The target was a type II toxin-antitoxin system PemK/MazF family toxin from Halobacteria.

Target sequence: MKYDRGDIVSLDDPYGNDKTRSAVVISDGRRPKHEDGTIRYNVVMLTSQVDEFGEHDWTQTLDATGDTVSGDSLLSDSVVEPWGTYVVREKNLTGPHAQLTDNGMKKVARSLANLVLR

Starting minibinder: SEAADQFRRILNLVLDRDAWKRILREAFDIPGDIDELYEEFKDIAQRYSARLDEIADTDDEEEIDRLMQEFKKEMRAALEDFQRENQ

Folding the sequences together gives this model.
């Protein structure tokens, strides 16, 4: 298995736009096989559009250098999009580009929990 | 519909035992075993998944949103009861 929980990865935009999006791996990587034994991950999308999404109380902002392990960085500060969770095949992911710290993953967890519970 | 797709993704996240348990522990700094809390969340999510299946084809966005708010209310109540019992 290629990816671990907390890895920053990229994938094609799930909404069909011709662009690549960043996401955080939030599963331990293994899922029940669906066809041909493919490996799949739960991911949560990130957006750099901080001003557009900062109004919601269920969002959290990741600091590009402060929430990644030493020597890693996001391209920019990013907002966790908890409504943007997907199951994605390993072959459709690129990376890892960075790893979140434990504190960064707590922000991701708070964002997902707040969407469900608030 | 977009509302139904979003609600289904939330339900599927809760039904992923390992992912949801980790989210709960990390979000709330819970130090102990949360298996009983998770089973309650799973039961809620399973019931609401069935209810969503009954109405998803109608494309009634207001009914789907109302169902999601009921779901969130039950989930919050379960968490609050757990927190009260384990202080």
């Amino acid at each position: 298995m290629k990816y671990d929980r907390g890895d920053i990865v990229s994938l094609d935009d799930p909404y069909g736009n011709d662009k690549t999006r960043s996401a955080v791996v939030i599963s331990d990587g293994r899922r029940p096989k669906h066809e041909d034994g493919t490996i799949r991950y739960n991911v949560v999308m990130l957006t750099s559009q901080v001003d557009e999404f900062g109004e919601h109380d269920w969002t959290q902002t990741l600091d590009a250098t402060g929430d990644t392990v030493s020597g890693d960085s996001l391209l920019s500060d990013s907002v966790v999009e908890p409504w943007g969770t997907y199951v994605v095949r390993e072959k459709n992911l690129t990376g890892p580009h960075a790893q979140l710290t434990d504190n960064g993953m707590k922000k991701v967890a708070r964002s997902l929990a707040n969407l469900v519970l608030r | 519909s977009e509302a139904a797709d979003q609600f289904r993704r939330i339900l599927n996240l809760v039904l992923d035992r390992d992912a949801w348990k980790r989210i709960l522990r990390e979000a709330f700094d819970i130090p102990g075993d949360i298996d009983e809390l998770y089973e309650e969340f799973k039961d809620i999510a399973q019931r609401y998944s069935a209810r969503l299946d009954e109405i998803a084809d109608t494309d009634d966005e207001e009914e789907i949103d109302r169902l999601m708010q009921e779901f969130k209310k039950e989930m919050r109540a379960a968490l609050e009861d757990f927190q009260r019992e384990n202080q």

All structures and effects on binding described here were computed, and none was measured.

## Trial 1: Met75Leu

Met75, in the binder's fourth helix, only grazed target Val116 and Leu117. The variant was predicted to bind better and became the template, the best design so far. Leu75 packed against target Leu117, as did binder Phe41, while binder Ile23 left target Ala113. Branched leucine probably fitted this hydrophobic spot more snugly than flexible methionine.

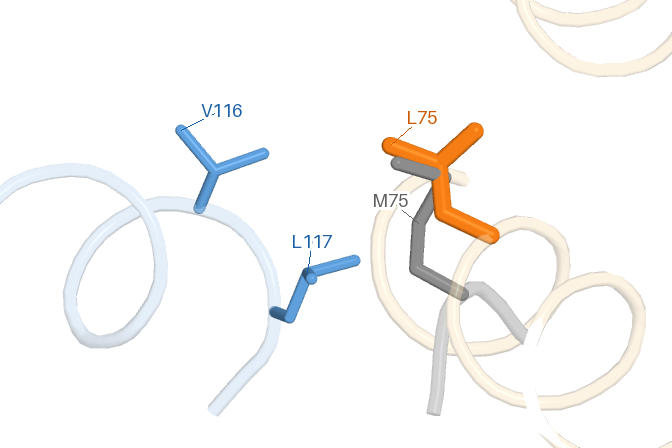
Met75Leu beside target Val116 and Leu117, with the old side chain gray, the new one orange and target residues blue. Throughout, dashed lines are the polar contacts of just the one model drawn; the text goes by what most predictions agree on, which may be fewer bonds.

## Trial 2: Arg22Lys/Glu26Pro

In the binder's second helix, Arg22 lay against the like-charged target Arg5, with which Glu26 formed a salt bridge. The pair greatly impaired predicted binding and was dropped. Lys22 stayed against Arg5 and Pro26 touched target Ala109, but binder Ala27 and Asp29 lost their target contacts. Proline may have distorted the helix, although the changes were not separated.

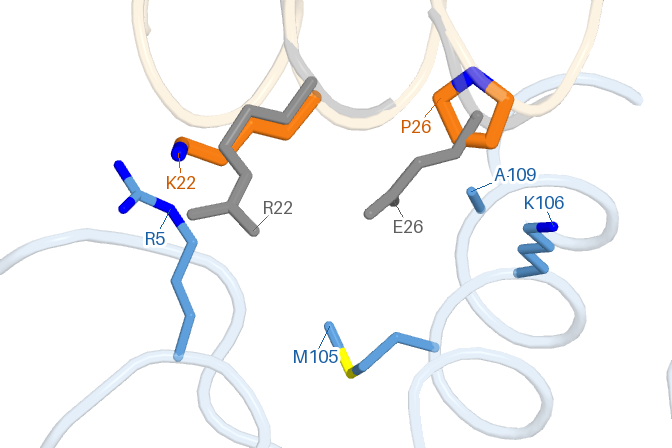
Arg22Lys/Glu26Pro with target Arg5, Met105, Lys106 and Ala109.

## Trial 3: Glu26Thr/Leu75Phe

Binder Glu26 paired with target Arg5, and Leu75 rested on target Leu117. This variant was expected to bind far more weakly than the template, which was retained. Thr26 met target Lys106 and Ala109, and Phe75 shifted to target Val116. Binder Ile10, Leu13 and Phe41 lost hydrophobic contacts, perhaps because the ring disturbed the packing, though threonine also suits helices poorly.

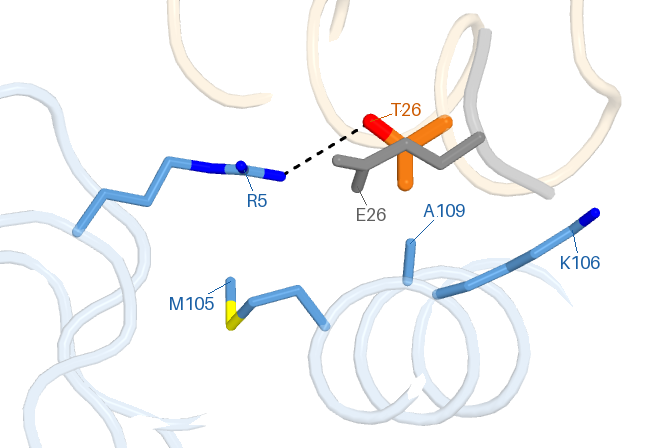
Glu26Thr with target Arg5, Met105, Lys106 and Ala109.

## Trial 4: Trp20Asn

Trp20, in the binder's second helix, leaned on target Val116. Asparagine there sharply weakened modelled binding and was not kept. No reliable arrangement of the complex emerged. A small polar residue presumably could not replace the ring's broad hydrophobic surface, which may also have supported the binder's fold.

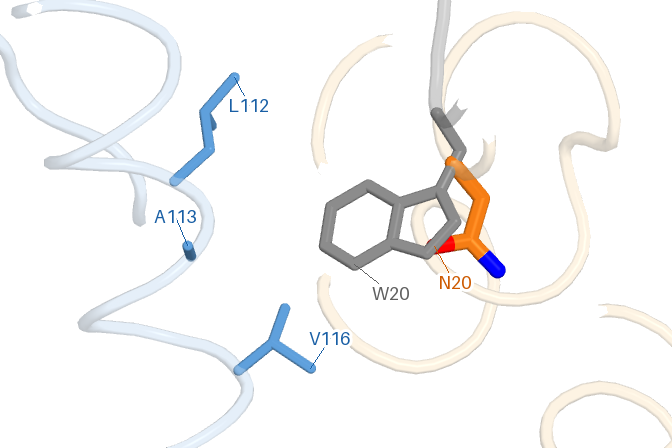
Trp20Asn with target Leu112, Ala113 and Val116.

## Trial 5: Ala19Phe/Glu26Asp

Ala19, in the binder's second helix, touched target Ser27, while Glu26 bridged to target Arg5. With both changed, predicted recognition deteriorated severely, so the template stood. Asp26 preserved the salt bridge and Phe19 reached target Ile26 and Asn42. However, binder Asp16 lost its hydrogen bond to Asn42, and binder Arg9 and Leu13 lost packing. Crowding by the ring was plausible, but aspartate could have contributed.

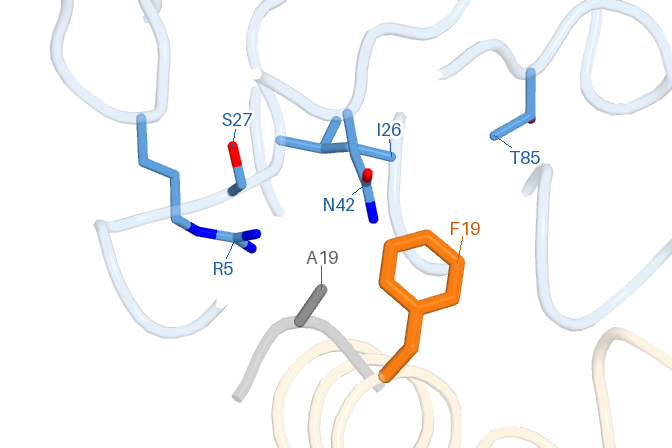
Ala19Phe with target Arg5, Ile26, Ser27, Asn42 and Thr85.

## Trial 6: Arg9Glu

Arg9, in the binder's first helix, hydrogen-bonded to the backbone of target Thr85 and lay against target Tyr86. The variant was predicted to bind much worse and was discarded. Glu9 hardly reached Thr85, and binder Gln6, Leu13 and Asp16 also lost contacts. Glutamate is shorter and cannot donate a hydrogen bond to a backbone carbonyl, which probably loosened this end of the interface.

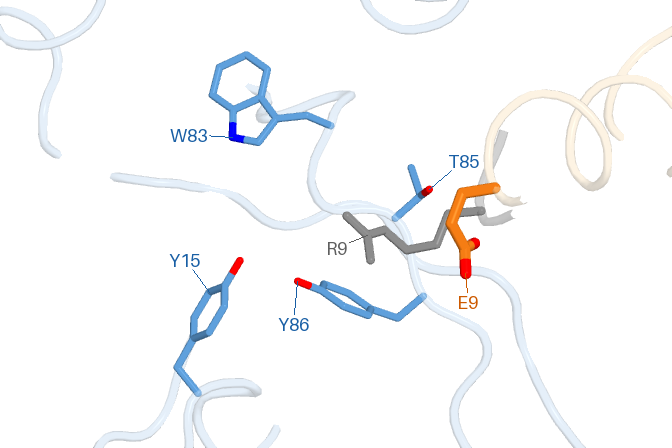
Arg9Glu with target Tyr15, Trp83, Thr85 and Tyr86.

## Trial 7: Glu26Tyr/Leu75Gln

These changes replaced the binder residues that bridged to target Arg5 and packed on target Leu117. Together they impaired computed binding and were left behind. Tyr26 hydrogen-bonded to target Asp102 and spread over target Met105, Lys106 and Ala109. Gln75 scarcely touched Leu117, and binder Phe41 lost it. Putting a polar group in that hydrophobic cluster may have outweighed any gain from tyrosine.

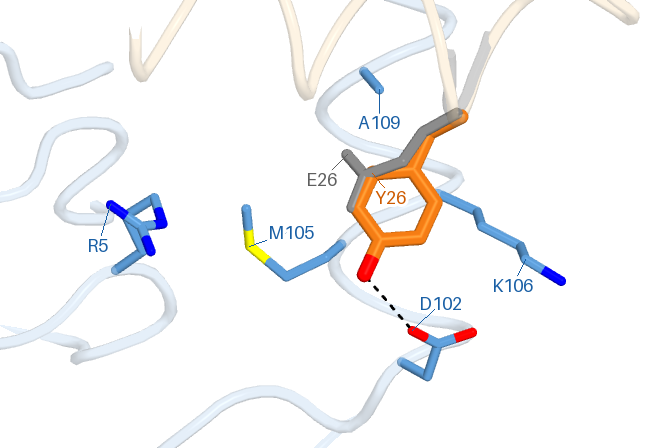
Glu26Tyr with target Arg5, Asp102, Met105, Lys106 and Ala109.

## Trial 8: Leu24Tyr/Arg76Lys

Leu24, in the binder's second helix, brushed target Leu117, while Arg76, in the fourth, packed on it and hydrogen-bonded to its backbone. Far weaker binding was expected of this variant, and the template remained. The complex could not be modelled with confidence. Tyrosine might have been too bulky or lysine too short, and this trial alone could not distinguish the two.

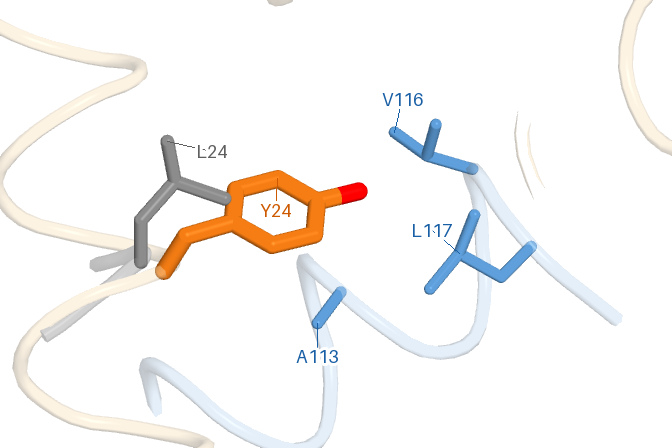
Leu24Tyr with target Ala113, Val116 and Leu117.

## Trial 9: Ala19Glu

Binder Ala19 sat against target Ser27. Glutamate left predicted binding essentially as it was and was not adopted. Glu19 formed a salt bridge with target Arg5 and touched target Ile26, while binder Gln6 lost target Trp83. An exposed salt bridge often gains little over contact with water, which may explain the flat result.

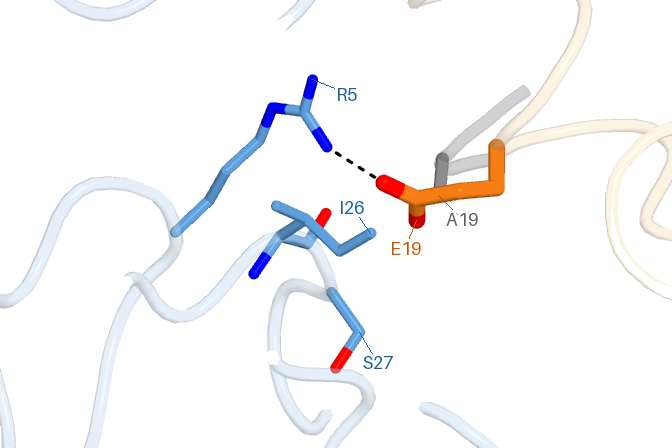
Ala19Glu with target Arg5, Ile26 and Ser27.

## Trial 10: Ala27Tyr

Ala27, late in the binder's second helix, packed on target Ala109 and Arg110. With tyrosine there, modelled recognition continued about as before, and so did the template. Tyr27 lay on target Arg110 and Ala113 and hydrogen-bonded to target Asn114. Binder Asp29 lost its salt bridge to target Lys106 and binder Phe41 left target Leu117, so gains and losses seemingly cancelled.

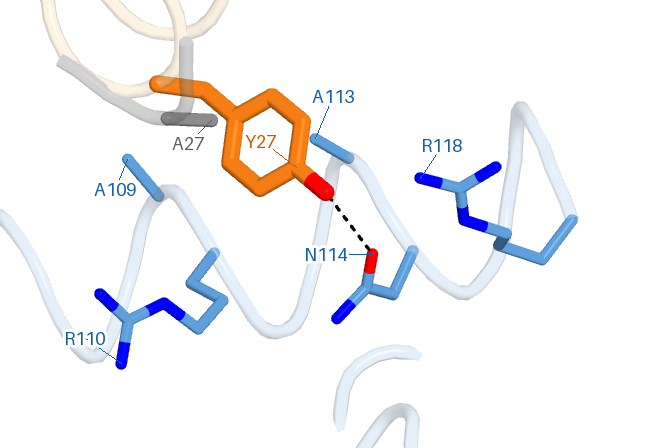
Ala27Tyr with target Ala109, Arg110, Ala113, Asn114 and Arg118.

## Trial 11: Leu24Met

Binder Leu24 had only a glancing contact with target Leu117. The methionine variant was predicted to bind worse and was set aside. Met24 made no lasting target contact, and binder Ala27 and Asp29 lost theirs. This suggested that leucine mattered indirectly, by positioning the end of the second helix.

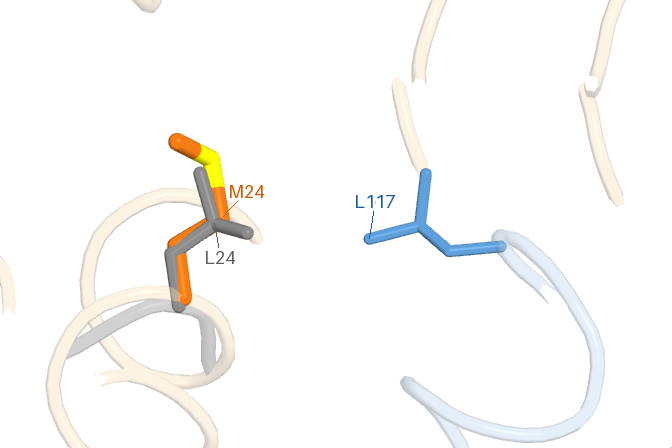
Leu24Met with target Leu117.

## Trial 12: Arg76Lys

Binder Arg76 engaged target Leu117 through packing and a backbone hydrogen bond. Lysine alone made little difference to computed binding and was not carried forward. Lys76 barely reached Leu117, so those interactions appeared dispensable. That pointed to Leu24Tyr as the likelier cause of the loss in trial 8.

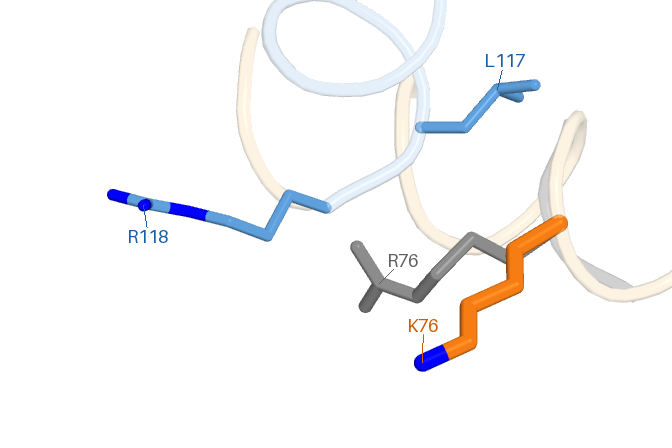
Arg76Lys with target Leu117 and Arg118.

## Trial 13: Lys72Ile

Lys72, in the binder's fourth helix, hydrogen-bonded to the backbone of target Leu115 and packed on target Val116. The variant was expected to bind far more weakly and was dropped. Ile72 only skimmed Val116, and binder Gln6 and Leu13 lost contacts. Isoleucine lacked the reach and the amino group with which lysine probably capped the end of the target's helix.

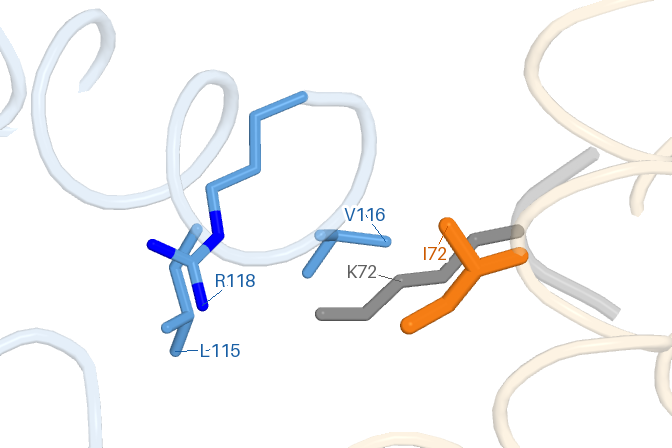
Lys72Ile with target Leu115, Val116 and Arg118.

## Trial 14: Val14Glu/Ala19Trp

Val14, in the binder's first helix, lightly touched target Val116, and Ala19 contacted target Ser27. The pair drastically weakened predicted binding and was not kept. No dependable structure of the complex was obtained. Either a charge beside the hydrophobic patch or a bulky ring at position 19 could have been responsible.

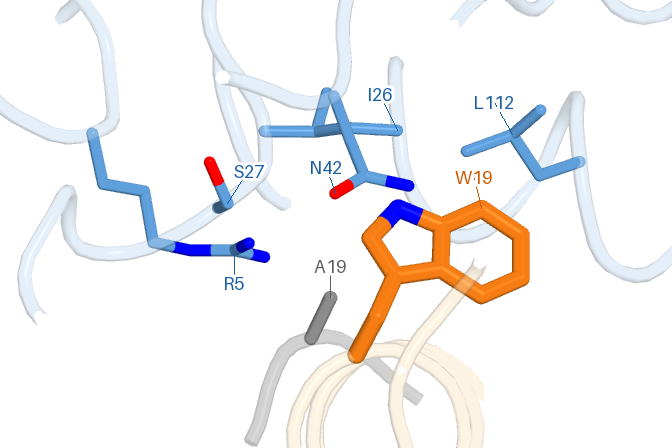
Ala19Trp with target Arg5, Ile26, Ser27, Asn42 and Leu112.

## Trial 15: Asp18Ser/Glu26Leu

Asp18, early in the binder's second helix, had no persistent target contact, and Glu26 paired with target Arg5. With both changed, predicted recognition improved, and this design became the template. Ser18 made a backbone hydrogen bond with Arg5, while Leu26 packed on target Met105, Lys106 and Ala109. Binder Arg22 no longer held its charge close to Arg5, though binder Arg9 left target Tyr86.

Helix-friendly leucine plausibly suited this patch, which includes lysine's nonpolar stem. Threonine and tyrosine had reached it too, but alongside replacements of Leu75. Neither of the present changes was tried alone, so neither could take sole credit.

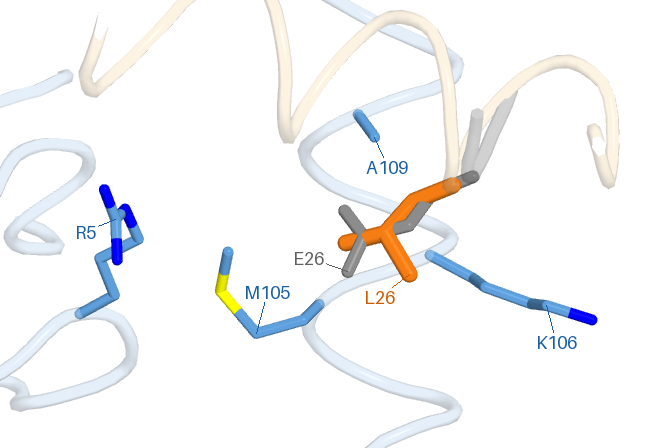
Glu26Leu with target Arg5, Met105, Lys106 and Ala109.

## Trial 16: Asn12Asp

Asn12, in the binder's first helix, made no regular contact with the target. The variant was predicted to bind about as well as the template and did not replace it. Asp12 formed a salt bridge with target Arg31, and binder Ser18 hydrogen-bonded to target Asp28. Arg31 already had a partner in binder Asp16, so another perhaps added little.

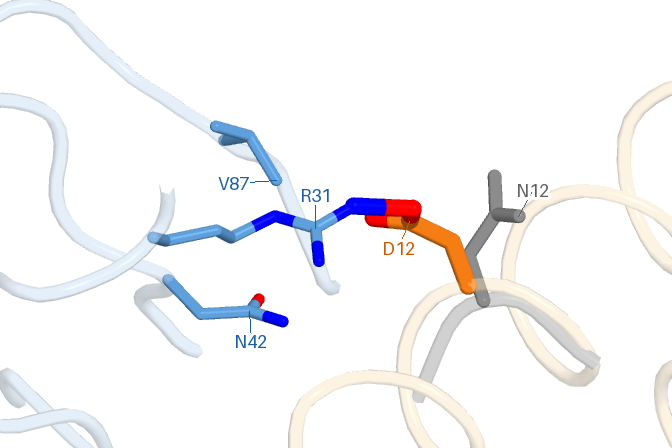
Asn12Asp with target Arg31, Asn42 and Val87.

## The final design and the target's preferences

The best design came from trial 15 and carried Asp18Ser/Glu26Leu/Met75Leu. Its interface was modelled confidently, and its predicted binding was far better than at the start.

Final minibinder: SEAADQFRRILNLVLDRSAWKRILRLAFDIPGDIDELYEEFKDIAQRYSARLDEIADTDDEEEIDRLMQEFKKELRAALEDFQRENQ

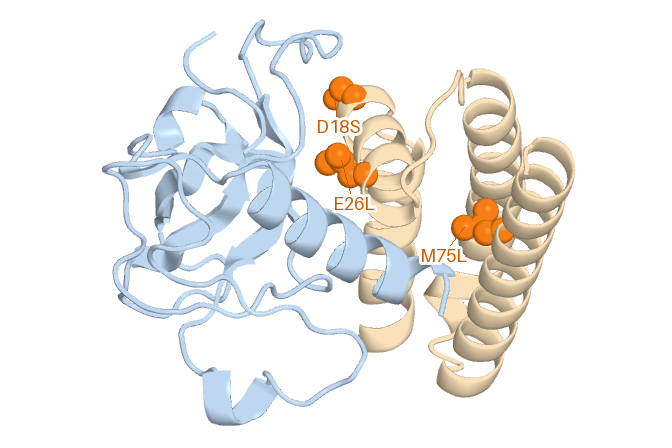
The final complex, with the target pale blue, the binder pale orange and side chains that differ from the start as orange spheres.

The predictions favored hydrophobic coverage of the target's helical surface from Met105 to Leu117. Binder Ile10, Leu13, Trp20, Ile23, Phe28 and Phe41 supplied much of it, with the large ring at 20 especially important. Leucine was preferred at binder position 75, at 24 despite little direct contact, and at 26 when combined with Ser18.

Around that patch, the predictions favored long hydrogen-bond donors that reached the target's backbone: binder Arg9 near target Trp83 and Thr85, and binder Lys72 at target Leu115. Binder Asp16 held target Arg31 and Asn42 in the final model, but was never varied. Binder positions 27 and 76 were more tolerant, and extra salt bridges from 12 or 19 brought no predicted gain.

The changes to avoid were a small polar residue at binder position 20, an acid at 9, isoleucine at 72 and methionine at 24. Aromatic rings at 19, 24 or 75, glutamine at 75, glutamate at 14 and proline at 26 were also suspect, though each appeared only alongside another change.